Biochemist: The target is a BolA family transcriptional regulator from Pseudomonadota: MESNKIEQIIKDGITNCSVKVVDDGFGHYEAEVISDIFKDIGTLDRHKMVFATLGSLVGNEIHALSLKTYTEDEHSN

The starting binder is a nanobody: EVQLVESGGGLVQAGGSLRLSCVASGITVEDDVMAWYRQPPGNERDWVATIFREYINYADSVKGRFTVSRDNAKNTLYLQMNSLEPEDTATYYCWDVDSDIWGQGTLVTVSS

Predicted starting complex, target first:
Amino acid sequence: MESNKIEQIIKDGITNCSVKVVDDGFGHYEAEVISDIFKDIGTLDRHKMVFATLGSLVGNEIHALSLKTYTEDEHSN
Amino acid sequence: EVQLVESGGGLVQAGGSLRLSCVASGITVEDDVMAWYRQPPGNERDWVATIFREYINYADSVKGRFTVSRDNAKNTLYLQMNSLEPEDTATYYCWDVDSDIWGQGTLVTVSS
Repeated sequence: MESNKIEQIIKDGITNCSVKVVDDGFGHYEAEVISDIFKDIGTLDRHKMVFATLGSLVGNEIHALSLKTYTEDEHSN
Repeated sequence: EVQLVESGGGLVQAGGSLRLSCVASGITVEDDVMAWYRQPPGNERDWVATIFREYINYADSVKGRFTVSRDNAKNTLYLQMNSLEPEDTATYYCWDVDSDIWGQGTLVTVSS
């Protein structure tokens, strides 16, 4: 349930994206975000853009979140 | 020291417009990921928009009504709010994601 909420928040905040969020069993979350809005944007800035959609959830409800960000081309080979 | 100061809030009738400002010091707004959030009375903060350089994303609830812009010479971020609805009533905050600093907020009240 919580992972689906995180997915929806990111989907609402990143244009035309695919999002998958998994919990690894110890309160650590991994989110995979695929969107062509990331074209020509470096990984650090991509991650900040995703964090901006989550706001204060990071640090309060989400204790650890790792991100994998891709354009469509980067993800599909 | 990073500081963000929002202004421009007030009371406006439904259908009206307001422009909010976020004046920054200690950072360069052009170089950072910046966001607008709002907190309706009695509710959690909701994401409104994110800007990084020329890349801007909006929450679905505000698309087409709100516009983010930036004045680099004044180191200021703006939120232009048009076609305001009572549901837009909230305290509006700017957030510098890079430094994790929030402004104090500016209250917008939209009356019917």

How does it sit?

Structural biologist: Every structure and effect here is computed from a model of the complex, not measured. Numbering runs sequentially along each chain, without an antibody scheme.

The nanobody covers the target's helix around K48 and A52, plus neighboring loops. In its framework, Y37 hydrogen bonds to the backbone of target A52, T53 and G55, while W47 rests on target D12, G13 and T53. From CDR1, V33 meets target K48. In CDR2, T50, F52, Y55 and N57 reach target A52, D45, I41 and T15, respectively. In CDR3, W95 and V97 flank target A52, and D98 forms a salt bridge with target K48.

Biochemist: Taking that as the parent, and naming replacements by binder position, does N57->Q + S99->N weaken binding?

Structural biologist: No, it is predicted to strengthen it, and this becomes the parent. Q57 rests against target T15, giving up the hydrogen bond N57 made there and its contact with target G13. Binder Y55 shifts from target I41 to M49. Position 99, in CDR3, makes no lasting contact either way, and neither replacement can be credited alone.

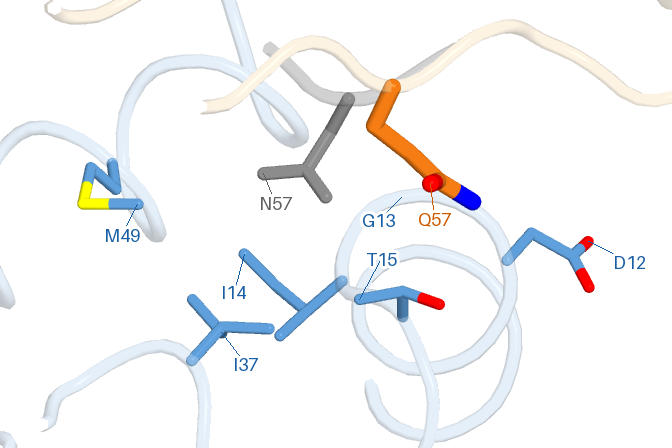
N57->Q near target G13, I14 and T15, with the old side chain gray, the new one orange and target residues blue. Dashes in these pictures mark polar contacts in a single prediction; the discussion ignores those that don't recur across predictions.

Biochemist: So if I introduce W95->Y, does binding go down?

Structural biologist: Yes, it drops in the prediction. Tryptophan lies across target A52 and G55, whereas tyrosine only grazes G55. Such small residues leave a flat surface, which the broader ring probably covers better.

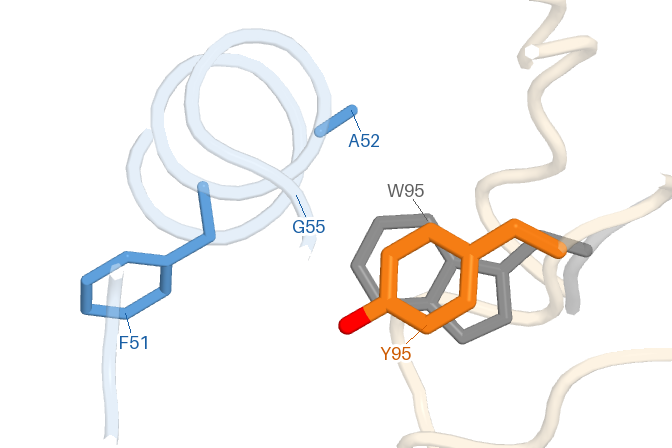
W95->Y beside target F51, A52 and G55.

Biochemist: What happens to binding with T28->D + E30->S + E54->S?

Structural biologist: It probably improves, and this is the new parent. None of these CDR1 and CDR2 positions holds a steady contact before or after, so contacts don't explain the gain. Slightly less negative charge might suit an acidic target, but that is conjecture.

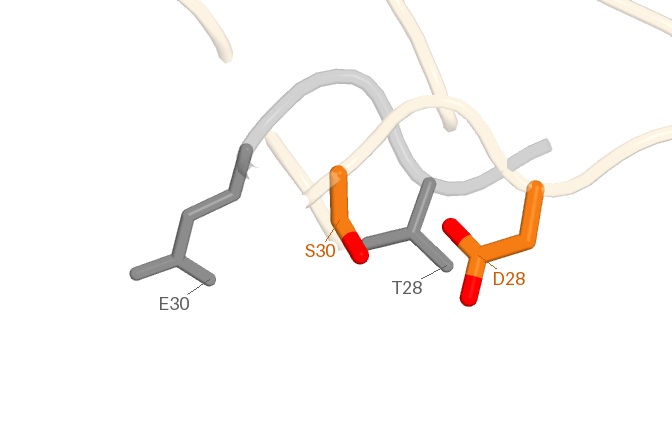
T28->D and E30->S, with no target residue close enough to draw.

Biochemist: How should V33->E + F52->K rank against the parent?

Structural biologist: Far below it in predicted binding, with no reliable pose. In the parent, V33 lies against target K48 and M49, and F52 against target I41 and D45. Both replacements put charge where nonpolar side chains were packing, which may cost more than nearby opposite charges repay.

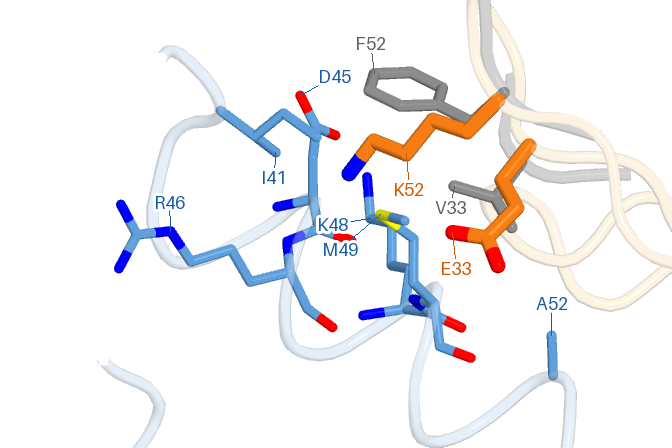
V33->E and F52->K overlaid on the parent's pose, near target I41, D45, K48 and M49.

Biochemist: What is the expected affinity change for T50->D?

Structural biologist: A large predicted decrease, and the model cannot place the binder confidently. T50 sits against target A52, whose methyl group offers a carboxylate nothing in return for shedding water. That is the likely problem.

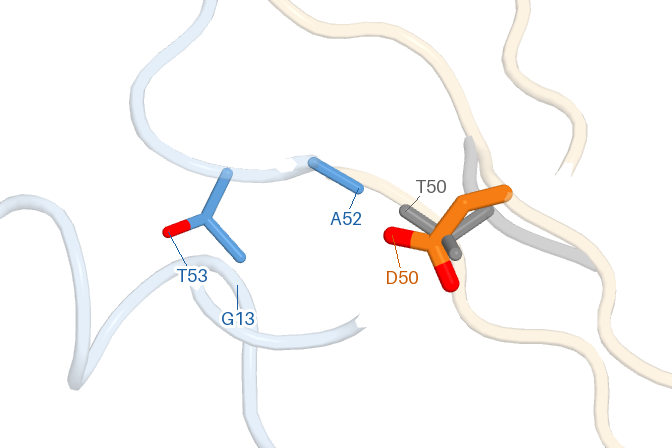
T50->D overlaid on the parent's pose, near target G13, A52 and T53.

Biochemist: Does F52->A + D98->L weaken binding?

Structural biologist: Yes, severely in the model, leaving the pose uncertain. Alanine lacks the ring that reaches target I41 and D45, and leucine cannot form the salt bridge to target K48. Either loss could matter, even though D98 also sits near the like charge of target D45.

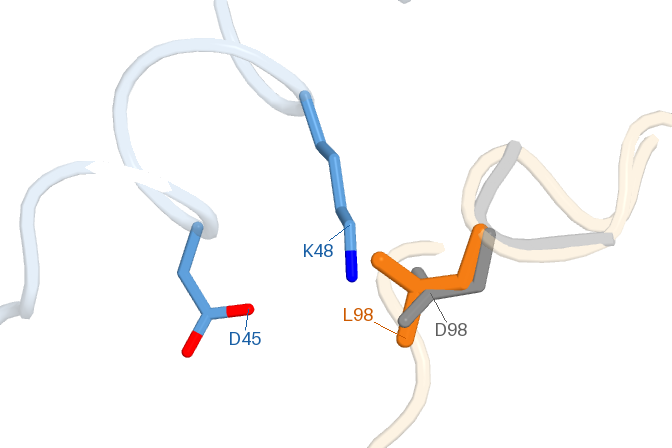
D98->L overlaid on the parent's pose, beside target D45 and K48.

Biochemist: If I introduce T50->S + Y55->F + Q57->M, does binding go down?

Structural biologist: Yes, the predicted drop is large. Without threonine's methyl, S50 hardly reaches target A52. Position 55 trades target I37 and M49 for I41. M57 settles against target I14, I37 and M49, where Q57 only brushed the loop around target I14. That added nonpolar contact doesn't rescue the combination, though I can't single out a culprit.

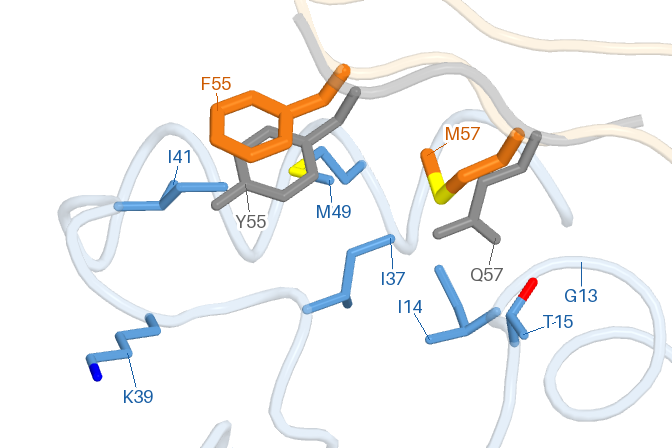
Q57->M and Y55->F among target I14, I37, I41 and M49.

Biochemist: What happens when the binder carries F52->V?

Structural biologist: Binding probably deteriorates. Valine keeps target D45 and picks up M49, but no longer reaches I41. Binder V33 loses target M49 and binder V97 loses target K48, although Q57 and W102 gain contacts. The smaller side chain seems to loosen packing along the helix.

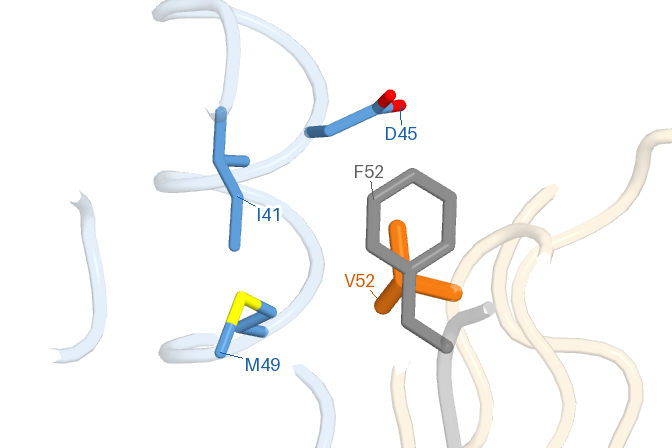
F52->V beside target I41, D45 and M49.

Biochemist: Where should V97->G rank?

Structural biologist: Far below the parent, the model predicts, with no dependable pose. Valine fits against target K48 and A52. Glycine removes that side chain and makes CDR3 more flexible, and both effects could hurt.

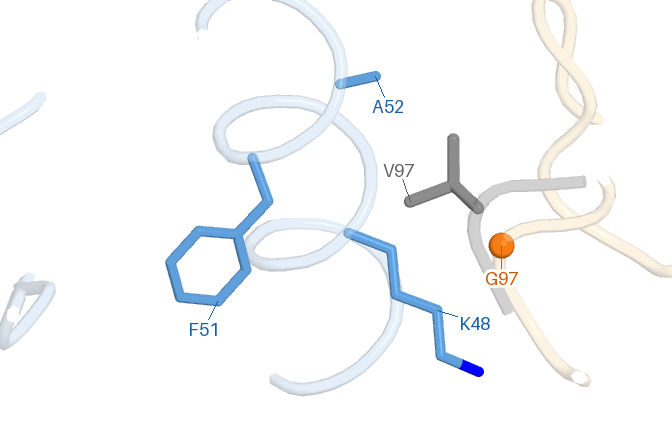
V97->G near target K48, F51 and A52.

Biochemist: What affinity change is expected for Y55->I?

Structural biologist: A predicted increase, so it becomes the parent. Tyrosine lay against target I37 and M49, while isoleucine contacts both I37 and I41. Binder Q57 now also meets target I37, and framework W102 meets target G55. A compact, branched hydrocarbon plausibly nests better between the target's isoleucines and lets the rest settle closer.

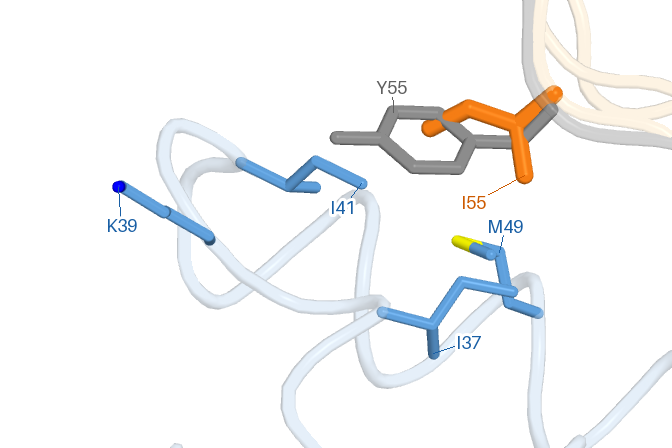
Y55->I beside target I37, I41 and M49.

Biochemist: Does V33->Q + A35->P + D98->L weaken binding?

Structural biologist: Yes, greatly by prediction, and no convincing pose emerges. Glutamine brings a polar group to the packing against target K48 and M49, and leucine removes the salt bridge. A35 only skims target A52, but proline there could distort the binder's strand. Their shares can't be separated.

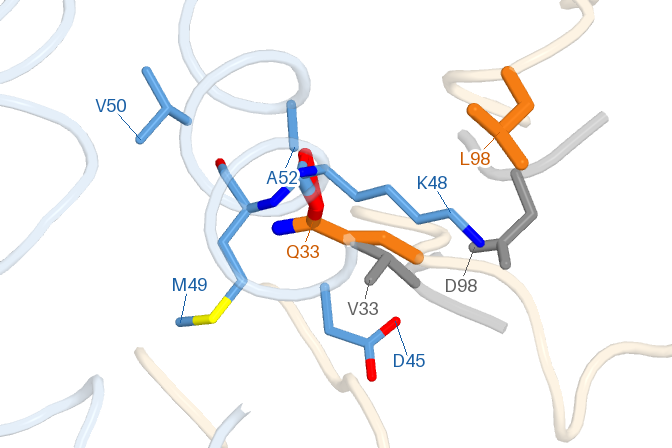
V33->Q and D98->L near target D45, K48, M49 and A52.

Biochemist: And if I introduce A35->L + V97->I, does binding go down?

Structural biologist: Yes, it is computed to fall steeply, without a trustworthy pose. Both original side chains face target A52, A35 only just touching it. The replacements stay hydrophobic but add bulk, so crowding against the helix is a reasonable guess.

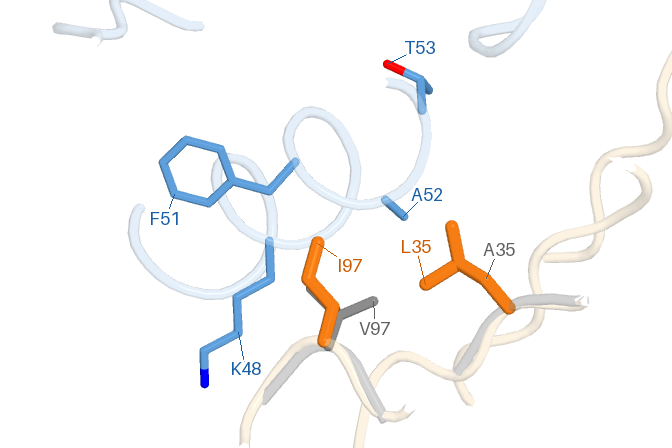
V97->I and A35->L overlaid on the parent's pose, near target K48, F51, A52 and T53.

Biochemist: What happens to binding with Q57->E?

Structural biologist: It probably deteriorates sharply. In this parent, Q57 hydrogen bonds to target T15 and leans on target I37. Glutamate keeps both and adds a bond to the T15 backbone, while binder W102 loses target G55. Those contacts hardly explain so large a drop. A negative charge beside a hydrophobic patch on an acidic target may be the cost.

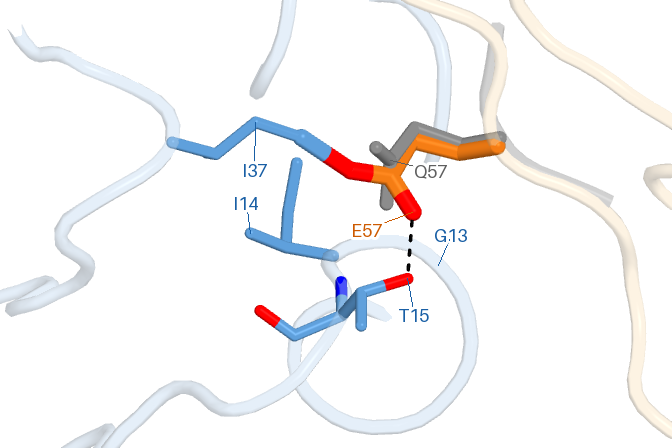
Q57->E beside target G13, I14, T15 and I37.

Biochemist: How should I55->L + I56->R + Q57->N rank?

Structural biologist: Far below the parent in the prediction, with its placement unresolved. Leucine changes the shape that fits target I37 and I41, asparagine shortens the reach toward target T15 and I37, and arginine adds charge at a position with no steady contact. Any of these might unsettle CDR2.

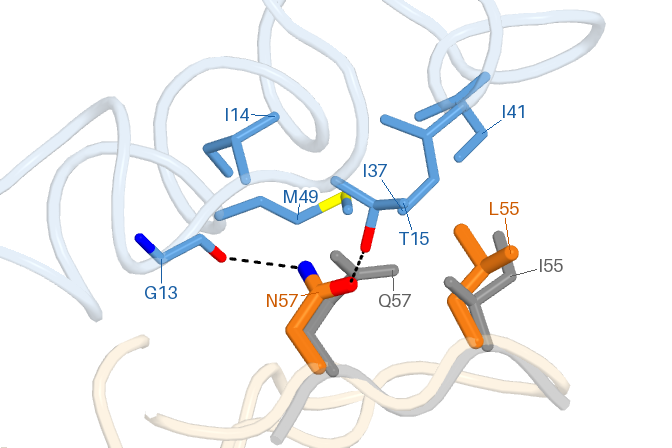
Q57->N and I55->L near target T15, I37, I41 and M49.

Biochemist: What is the expected affinity change for V33->T + D98->F?

Structural biologist: A large computed decrease, with no pose I can rely on. Threonine puts a hydroxyl where valine packs against target K48 and M49, and phenylalanine cannot pair with the charge of K48. This trial doesn't tell those effects apart.

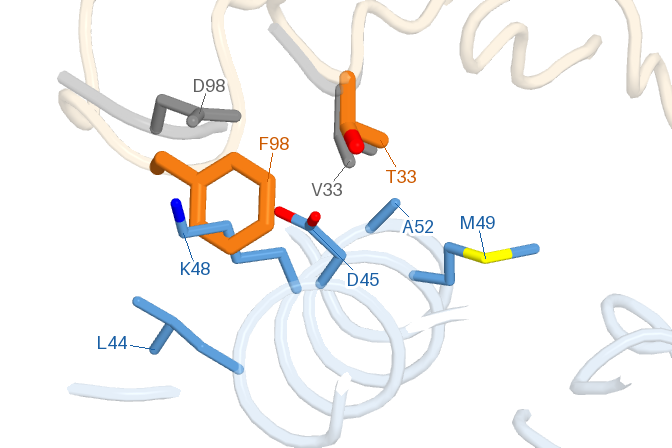
D98->F and V33->T overlaid on the parent's pose, near target D45, K48 and M49.

Biochemist: Does F52->K by itself weaken binding?

Structural biologist: Yes, the model has it much weaker. Lysine forms a salt bridge with target D45 but loses I41, and binder W102 leaves target G55. Valine at this position also lost I41, which suggests that the ring's nonpolar reach is worth more than an ion pair.

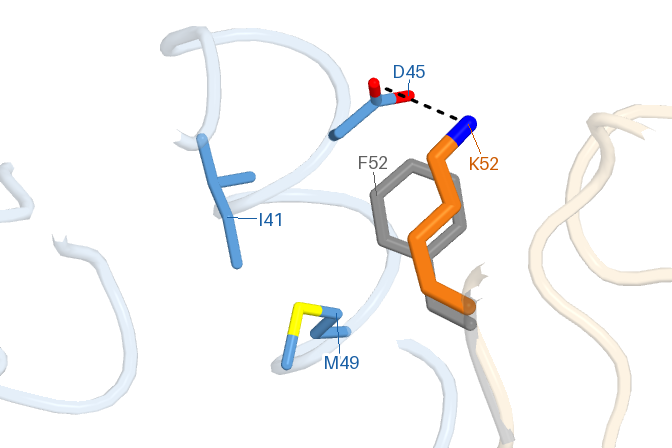
F52->K beside target I41, D45 and M49.

Biochemist: So if I introduce D98->Y, does binding go down?

Structural biologist: Yes, it drops heavily in the prediction, and the binder adopts a different pose. Tyrosine still touches target K48 and avoids the repulsion from target D45, but the salt bridge is gone. Every variant lacking D98 fares badly, so that bridge probably helps fix the orientation.

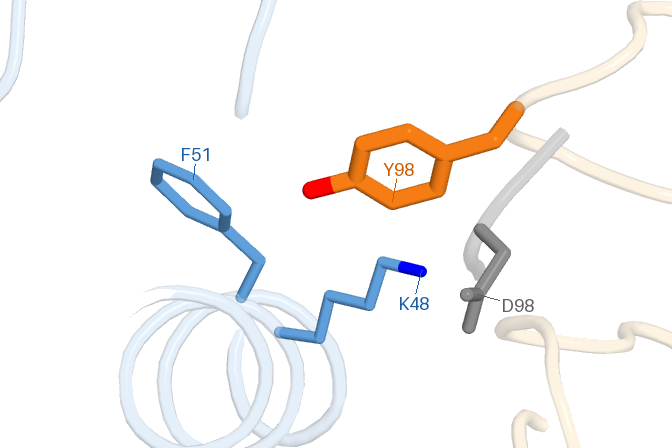
D98->Y beside target K48 and F51.

Biochemist: What happens when the binder carries V97->T?

Structural biologist: Binding probably deteriorates a great deal. Threonine touches target K48 and A52 just as valine does, so the contacts alone give no explanation. The shapes are similar, which points to a cost of placing a hydroxyl against nonpolar surface.

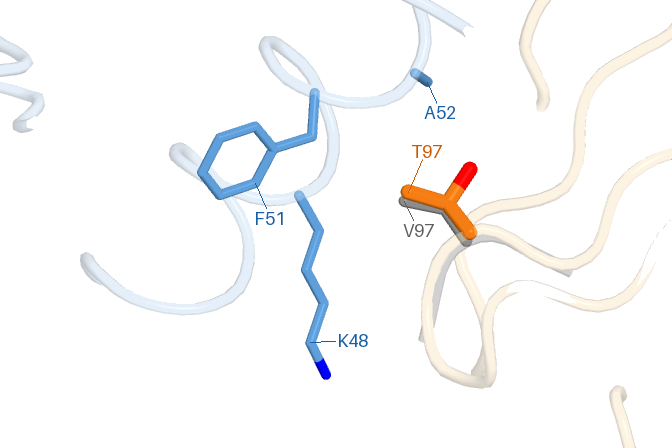
V97->T beside target K48, F51 and A52.

Biochemist: Which design is best overall?

Structural biologist: The one carrying T28->D + E30->S + E54->S + Y55->I + N57->Q + S99->N. Its predicted binding is far better than the start's, though the modelled interface is only moderately confident.

Its sequence is: EVQLVESGGGLVQAGGSLRLSCVASGIDVSDDVMAWYRQPPGNERDWVATIFRSIIQYADSVKGRFTVSRDNAKNTLYLQMNSLEPEDTATYYCWDVDNDIWGQGTLVTVSS

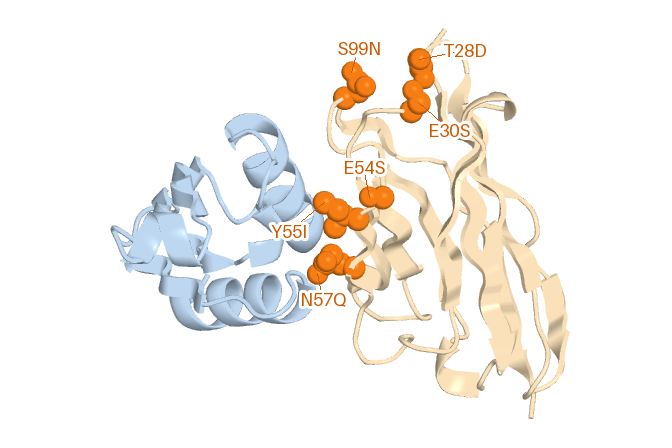
The final complex, with the target pale blue, the binder pale orange and side chains that differ from the start as orange spheres.

Biochemist: What does this target want from a binder?

Structural biologist: The predictions favor close, mostly nonpolar packing around the helix bearing target K48, M49 and A52. On the binder, that means valine at 97, threonine at 50 and a broad tryptophan at 95. Valine at 33 and alanine at 35 also look worth keeping, though they were only replaced in combinations. Framework Y37, W47 and W102 contribute contacts but are untested.

Toward target I37 and I41, the predictions favor phenylalanine at binder position 52 and isoleucine at 55. The polar positions are best served by a neutral glutamine at 57, bonding to target T15, and an aspartate at 98, pairing with target K48.

They argue against charge at 50, 52 or 57, smaller side chains at 52, 95 or 97, a hydroxyl at 97, and giving up D98. An extra hydrogen bond or salt bridge is no guarantee of better predicted binding when it brings charge to this target's nonpolar patches.